# Nanobody substitutions against a hemipteran RGS domain-containing protein

The target was an RGS domain-containing protein from Hemiptera: MSCIPCVVEGDGCSIPLEDFDRWTDNLHHVIESRDGRRYFREFLTSRFLEESAAALEFWERAELMLRTPHQGHSKGHGRTASVQSMRLHKEAKDLVEMAEDKMNFDLAQMRCLYEAIQSGREDKIRTTFQEAMQSACELLNDDYQLFRQHLLRQRRLLHEKR

The starting nanobody, numbered sequentially along its chain: QVQLQESGGGLVQPGGSLRLSCAASGSISSFNPMGWYRQVPGKERELVATIIFGDLKLFADSARGRFTISRGNAKNTVYLQMNNLKPEDTAVYYCWSEDIAAGYPETWGQGTQVTVSS

All structures and binding outcomes here are computed predictions, with no measurements behind them.

## Tyr104 to His

Binder Tyr104, in CDR3, hydrogen-bonded to target His150 and lay against both His150 and Arg153. With histidine in its place, predicted binding was unchanged. The smaller ring kept only the Arg153 contact, suggesting that the hydrogen bond contributed little. The starting design remained the parent sequence.

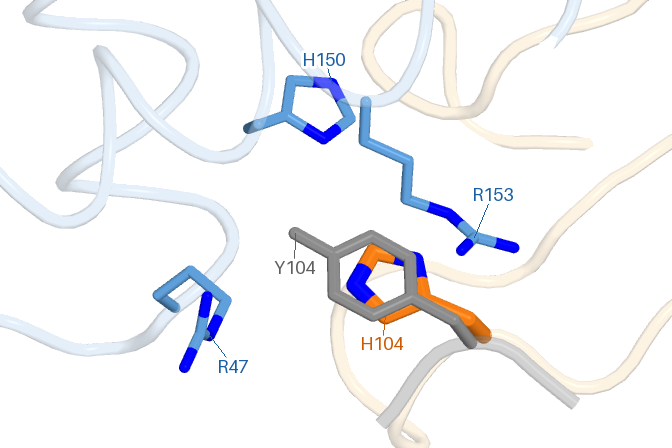
Tyr104 to His near Arg47, His150 and Arg153, with the old side chain gray, the new one orange and target residues blue. In every panel, a dashed line is a polar contact in that particular model; the description keeps to bonds found in a majority of the models.

## Ala101 to Asp

Ala101, also in CDR3, only grazed target Ser46 and Arg47. Aspartate here improved predicted binding, and the variant became the parent sequence. Its carboxylate formed a salt bridge with Arg47, the likely source of the gain. Elsewhere, binder Thr50 gained a hydrogen bond to target Gln154 and Leu56 reached Leu151, while binder Phe53 and Asp55 lost contacts with Tyr39.

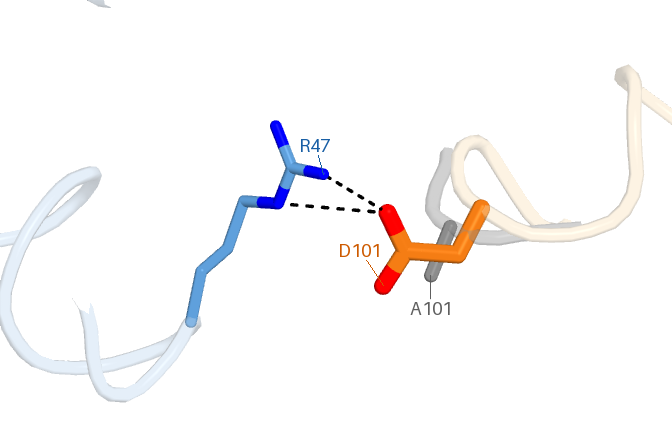
Ala101 to Asp beside target Arg47, with the old binder overlaid on the new pose.

## Phe31 to Asp and Leu56 to Arg

Phe31 in CDR1 rested against target Ser46 and Arg47, and Leu56 in CDR2 against Ile15, Tyr39 and Leu151. The pair was predicted to be severely damaging and was dropped. The binder could not be placed reliably. Both substitutions put charge where nonpolar side chains had packed, and either could have been responsible.

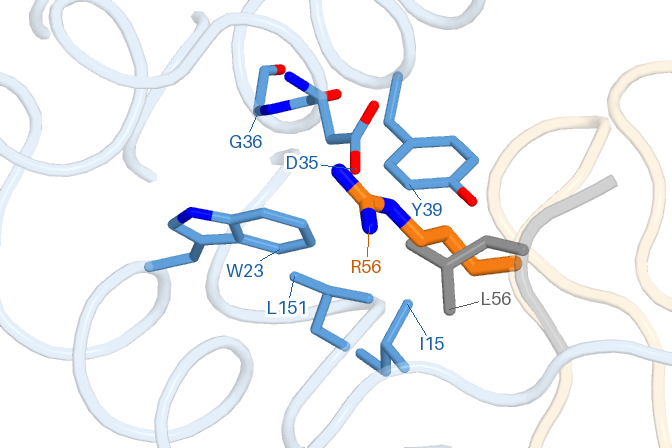
Leu56 to Arg near target Ile15, Tyr39 and Leu151, overlaid on the parent's pose.

## Thr50 to Asp and Lys57 to Arg

In CDR2, Thr50 hydrogen-bonded to target Gln154, while Lys57 skimmed the loop from Gly12 to Ile15. By the model, this variant was far less likely to bind, and it was discarded. No dependable complex emerged. Burying a carboxylate beside Gln154 may have been costly, but the arginine's effect could not be separated.

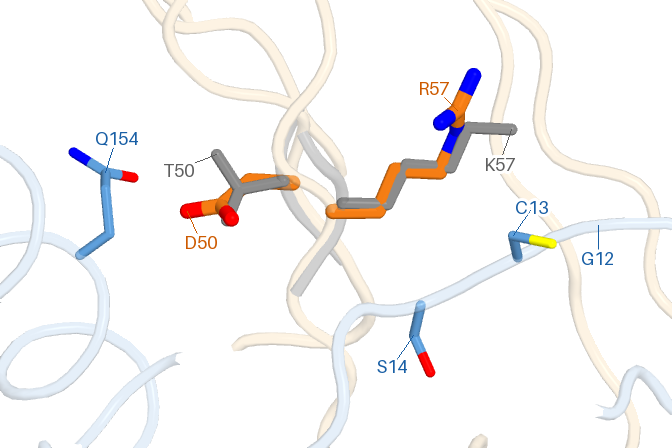
Thr50 to Asp and Lys57 to Arg near target Gly12, Cys13, Ser14 and Gln154, overlaid on the parent's pose.

## Ser29 to Met and Leu58 to Ala

Ser29 in CDR1 brushed target Ser46, whereas Leu58 in CDR2 nestled among Ile15, Phe20, Gln154 and Leu158. Predicted binding was sharply reduced, so the parent sequence stood. The binder's position became uncertain. Shortening the leucine probably left a hydrophobic patch uncovered, although the methionine may have contributed.

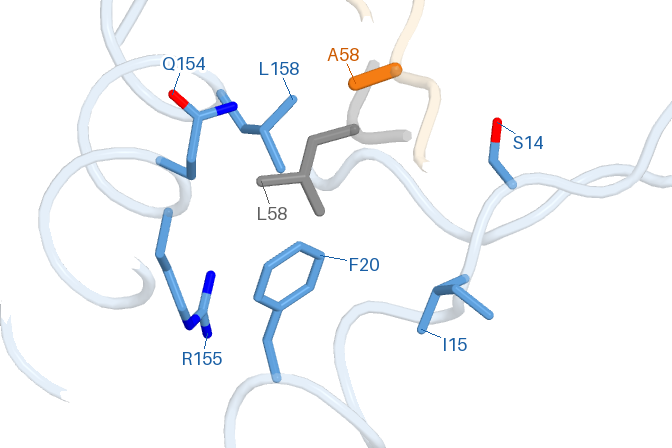
Leu58 to Ala among target Ile15, Phe20, Gln154 and Leu158.

## Asp55 to Thr and Ile100 to Leu

Asp55 in CDR2 formed a salt bridge with target Arg38, and Ile100 in CDR3 leaned on His150. Together the substitutions were predicted to be advantageous, and both were carried forward. Thr55 gave up the salt bridge to contact and hydrogen-bond with target Glu42, which lost its hydrogen bond to binder Ser30. Leu100 stayed against His150. A neutral hydroxyl may suit the neighborhood of Glu42 better than a carboxylate, though neither substitution was tested alone.

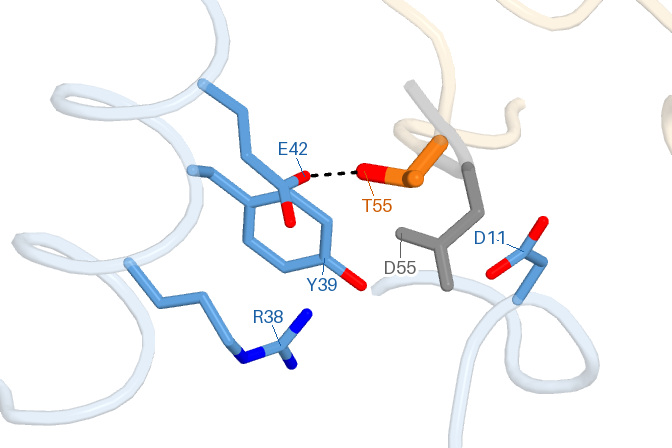
Asp55 to Thr near target Arg38, Tyr39 and Glu42.

## Gly54 to Glu

Gly54 in CDR2 had no persistent contact with the target. Glutamate was predicted to be tolerated, but was not adopted. It lay against target Glu42, while binder Thr55 added a backbone hydrogen bond to that residue and Leu58 contacted Ile15. Repulsion between the glutamates may have offset these additions.

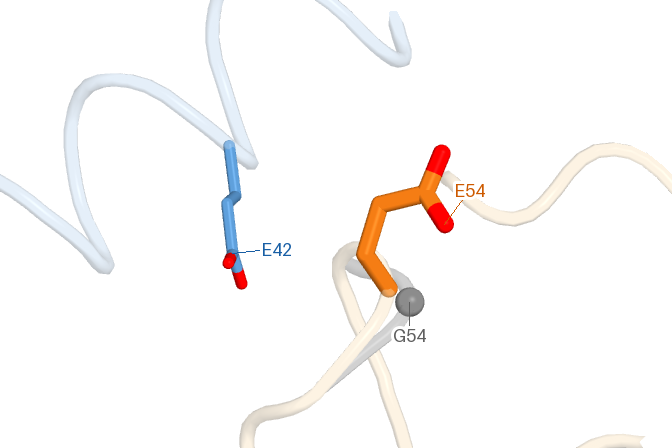
Gly54 to Glu beside target Glu42.

## Ser30 to Asp and Tyr104 to Val

Ser30 in CDR1 lightly touched target Ser46, and Tyr104 now rested only on Arg153. Predicted binding was unchanged, as was the parent sequence. Asp30 remained peripheral and Val104 made no lasting contact, again suggesting that the tyrosine was dispensable. Target Gln154 lost its hydrogen bond to binder Glu98 but gained packing from Thr50.

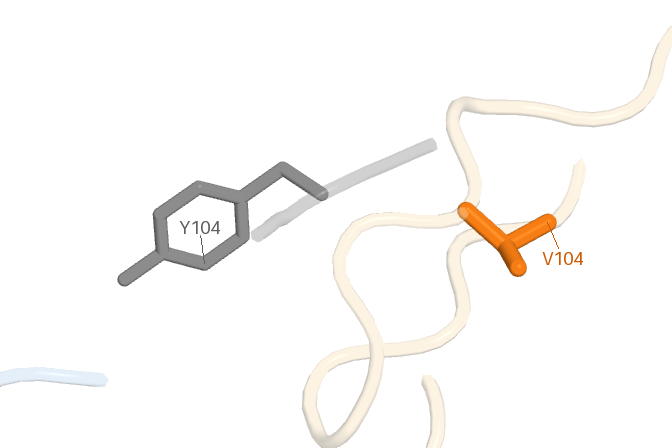
Tyr104 to Val, with the old binder overlaid on the new pose and no target residue close enough to draw.

## Pro33 to Thr and Asp101 to Gly

Pro33 in CDR1 sat against target Gln154, and Asp101 paired with Arg47. The model judged the variant much less likely to bind, and it was set aside. Both contacts became marginal, although binder Tyr104 regained its hydrogen bond to target His150. Losing the salt bridge probably mattered, given the earlier gain from aspartate, but removing proline could also have loosened CDR1.

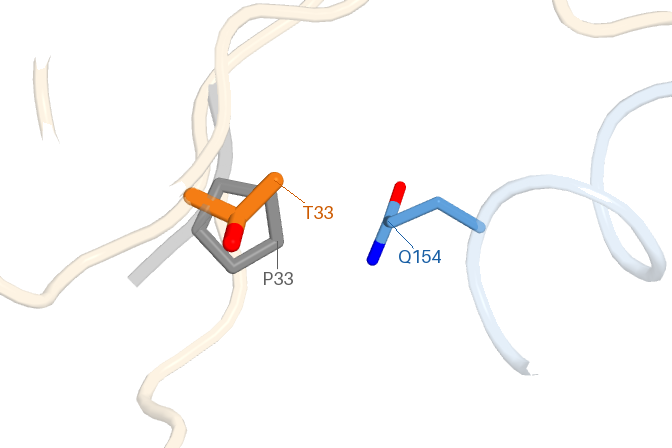
Pro33 to Thr beside target Gln154.

## Phe31 to Tyr and Leu100 to Tyr

Phe31 now touched target Phe43, Ser46, Arg47 and His150, the last shared with binder Leu100. The tyrosines were predicted to be tolerated and were not retained. Both preserved the packing, with Tyr31 adding a hydrogen bond to His150 and Tyr100 one to target Gln154. Such bonds may merely have replaced bonds to water.

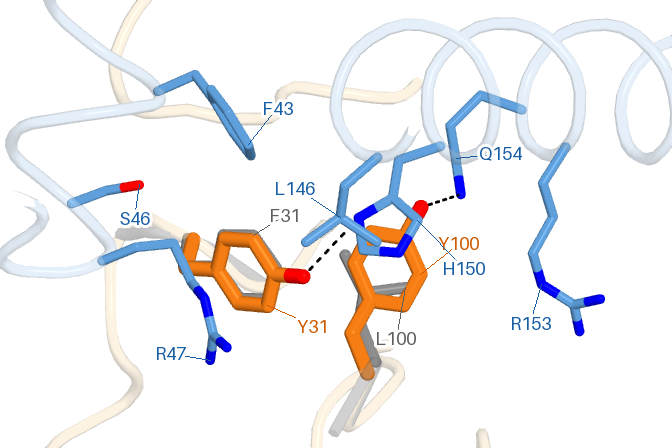
Phe31 to Tyr and Leu100 to Tyr near target Phe43, Ser46, Arg47, His150 and Gln154.

## Ala102 to His

Ala102 in CDR3 did not consistently reach the target. Histidine left predicted binding unchanged, and alanine was kept. The larger side chain found no stable partner either, so this position probably lay outside the interface.

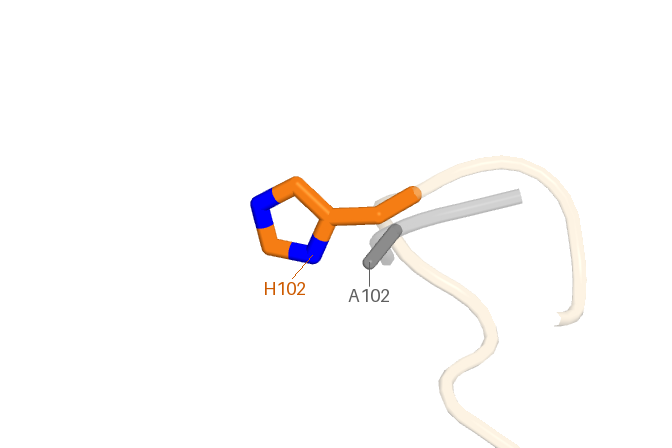
Ala102 to His, with no target residue close enough to draw.

## Leu56 to Arg

Binder Leu56 still lay against target Ile15, Tyr39 and Leu151. Arginine alone greatly reduced predicted binding and was rejected. The model found no convincing arrangement of the complex, probably because a long, charged side chain fitted this hydrophobic site poorly. This substitution could therefore have sufficed to explain the earlier loss when paired with Phe31 to Asp.

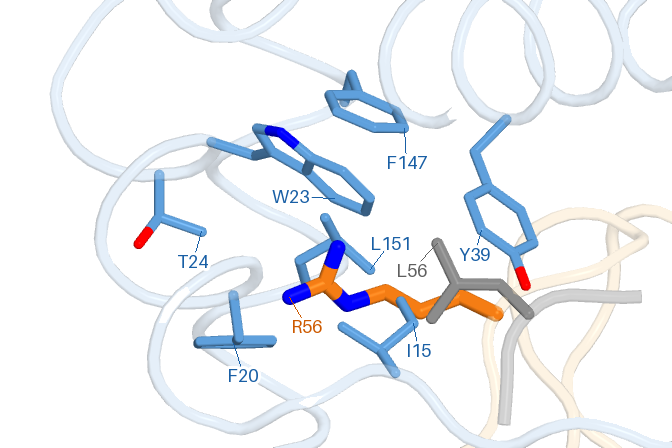
Leu56 to Arg near target Ile15, Phe20, Tyr39 and Leu151, overlaid on the parent's pose.

## Ser30 to Glu and Lys57 to Thr

Binder Ser30 grazed target Ser46, and Lys57 ran loosely along the loop from Asp11 to Ile15. By the model, the variant was more likely to bind, and it became the parent sequence. Glu30 still made only faint contact, while Thr57 hydrogen-bonded to the backbone of target Cys13. A short side chain securing the loop is a plausible explanation, though the glutamate may share the credit.

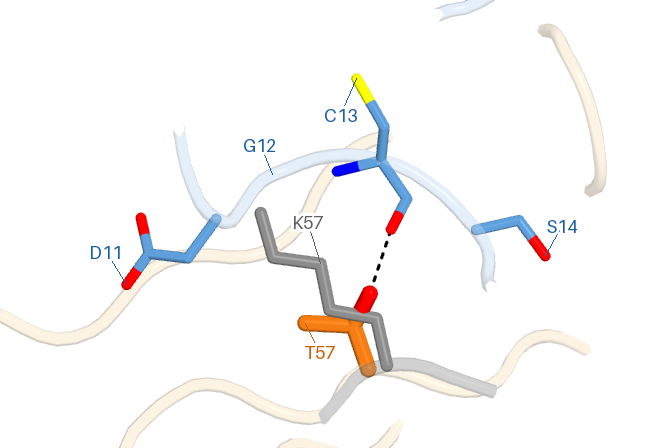
Lys57 to Thr beside target Asp11, Gly12, Cys13 and Ser14.

## Thr55 to Tyr

Binder Thr55 touched and hydrogen-bonded to target Glu42. Tyrosine was predicted to be highly damaging, so threonine stayed. No binding mode could be assigned with confidence. Although tyrosine also carries a hydroxyl, its bulky ring may not have fitted where the shorter aspartate and threonine had.

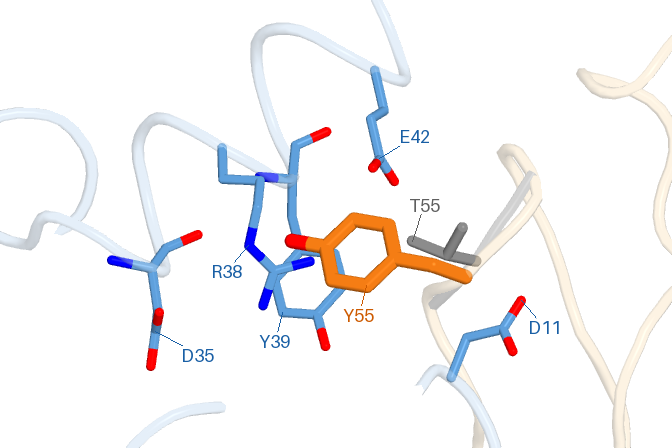
Thr55 to Tyr near target Arg38, Tyr39 and Glu42, overlaid on the parent's pose.

## Phe31 to Glu and Leu56 to Gln

Binder Phe31 covered target Phe43, Ser46, Arg47 and His150, while Leu56 met Ile15, Tyr39 and Leu151. Predicted binding was greatly reduced, and neither substitution was kept. The modelled complex was unreliable. Polar side chains probably could not replace the hydrophobic packing, but because Leu56 changed too, the importance of Phe31 remained unresolved.

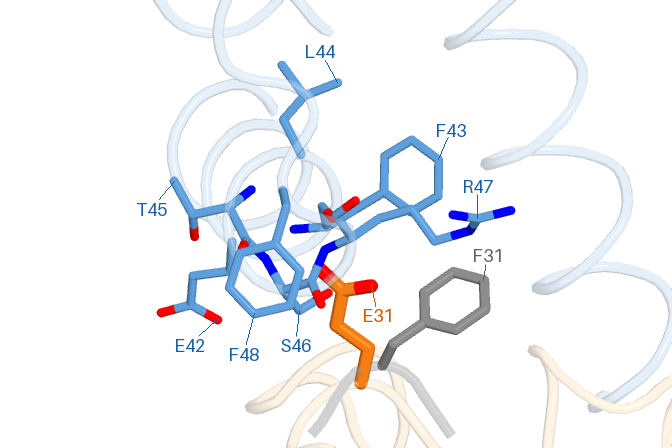
Phe31 to Glu near target Phe43, Ser46 and Arg47, overlaid on the parent's pose.

## Gly54 to Arg

Binder Gly54 still lacked a regular partner on the target. With arginine, predicted binding was unchanged, and the parent sequence was retained. Arg54 formed a salt bridge with target Glu42, hydrogen-bonded to Thr45 and touched Ser46, yet these contacts brought no evident gain. Tolerance of either charge suggested an exposed position where water weakens electrostatic interactions.

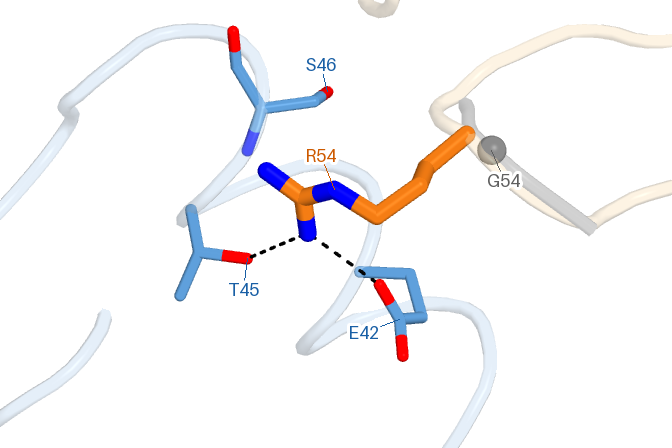
Gly54 to Arg beside target Glu42, Thr45 and Ser46.

## The resulting design and the target's preferences

The best design combined Ser30 to Glu, Asp55 to Thr, Lys57 to Thr, Ile100 to Leu and Ala101 to Asp. Its interface was modelled with confidence, and predicted binding was greatly improved over the start.

Its sequence was: QVQLQESGGGLVQPGGSLRLSCAASGSISEFNPMGWYRQVPGKERELVATIIFGTLTLFADSARGRFTISRGNAKNTVYLQMNNLKPEDTAVYYCWSEDLDAGYPETWGQGTQVTVSS

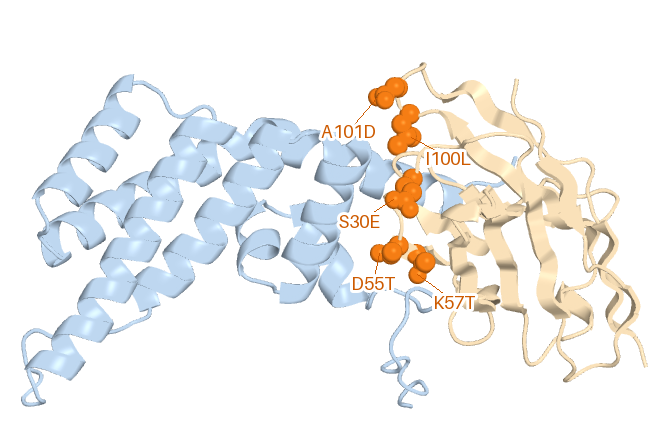
The whole final complex, with the target pale blue, the binder pale orange and side chains that differ from the start as orange spheres.

The predictions favor a hydrophobic center, with binder Leu56 against target Ile15, Tyr39 and Leu151. Paired substitutions also argue, less directly, for Leu58 against target Phe20 and Leu158, an aromatic residue at binder position 31, and keeping Pro33 and Thr50 beside target Gln154. Around this center, the model favors aspartate at binder position 101 facing Arg47. Short hydroxyl-bearing residues at 55 and 57, facing target Glu42 and the Cys13 backbone, also appear suitable, though each arrived with another substitution.

Other contacts persisted but were never tested. Binder Phe53 lay among target Phe43, Phe147, His150 and Leu151, and binder Leu47 and Trp96 met Leu157. Binder Glu98, Glu46 and Glu106 paired with target Arg153, Lys161 and Arg162, respectively.

The predictions most clearly disfavor arginine at binder position 56 and a bulky ring at 55, and they caution against shrinking Leu58, making position 31 or 50 acidic, or removing Asp101. Binder positions 54, 102 and 104 accepted different side chains without predicted benefit, even when, as at 54, new contacts formed.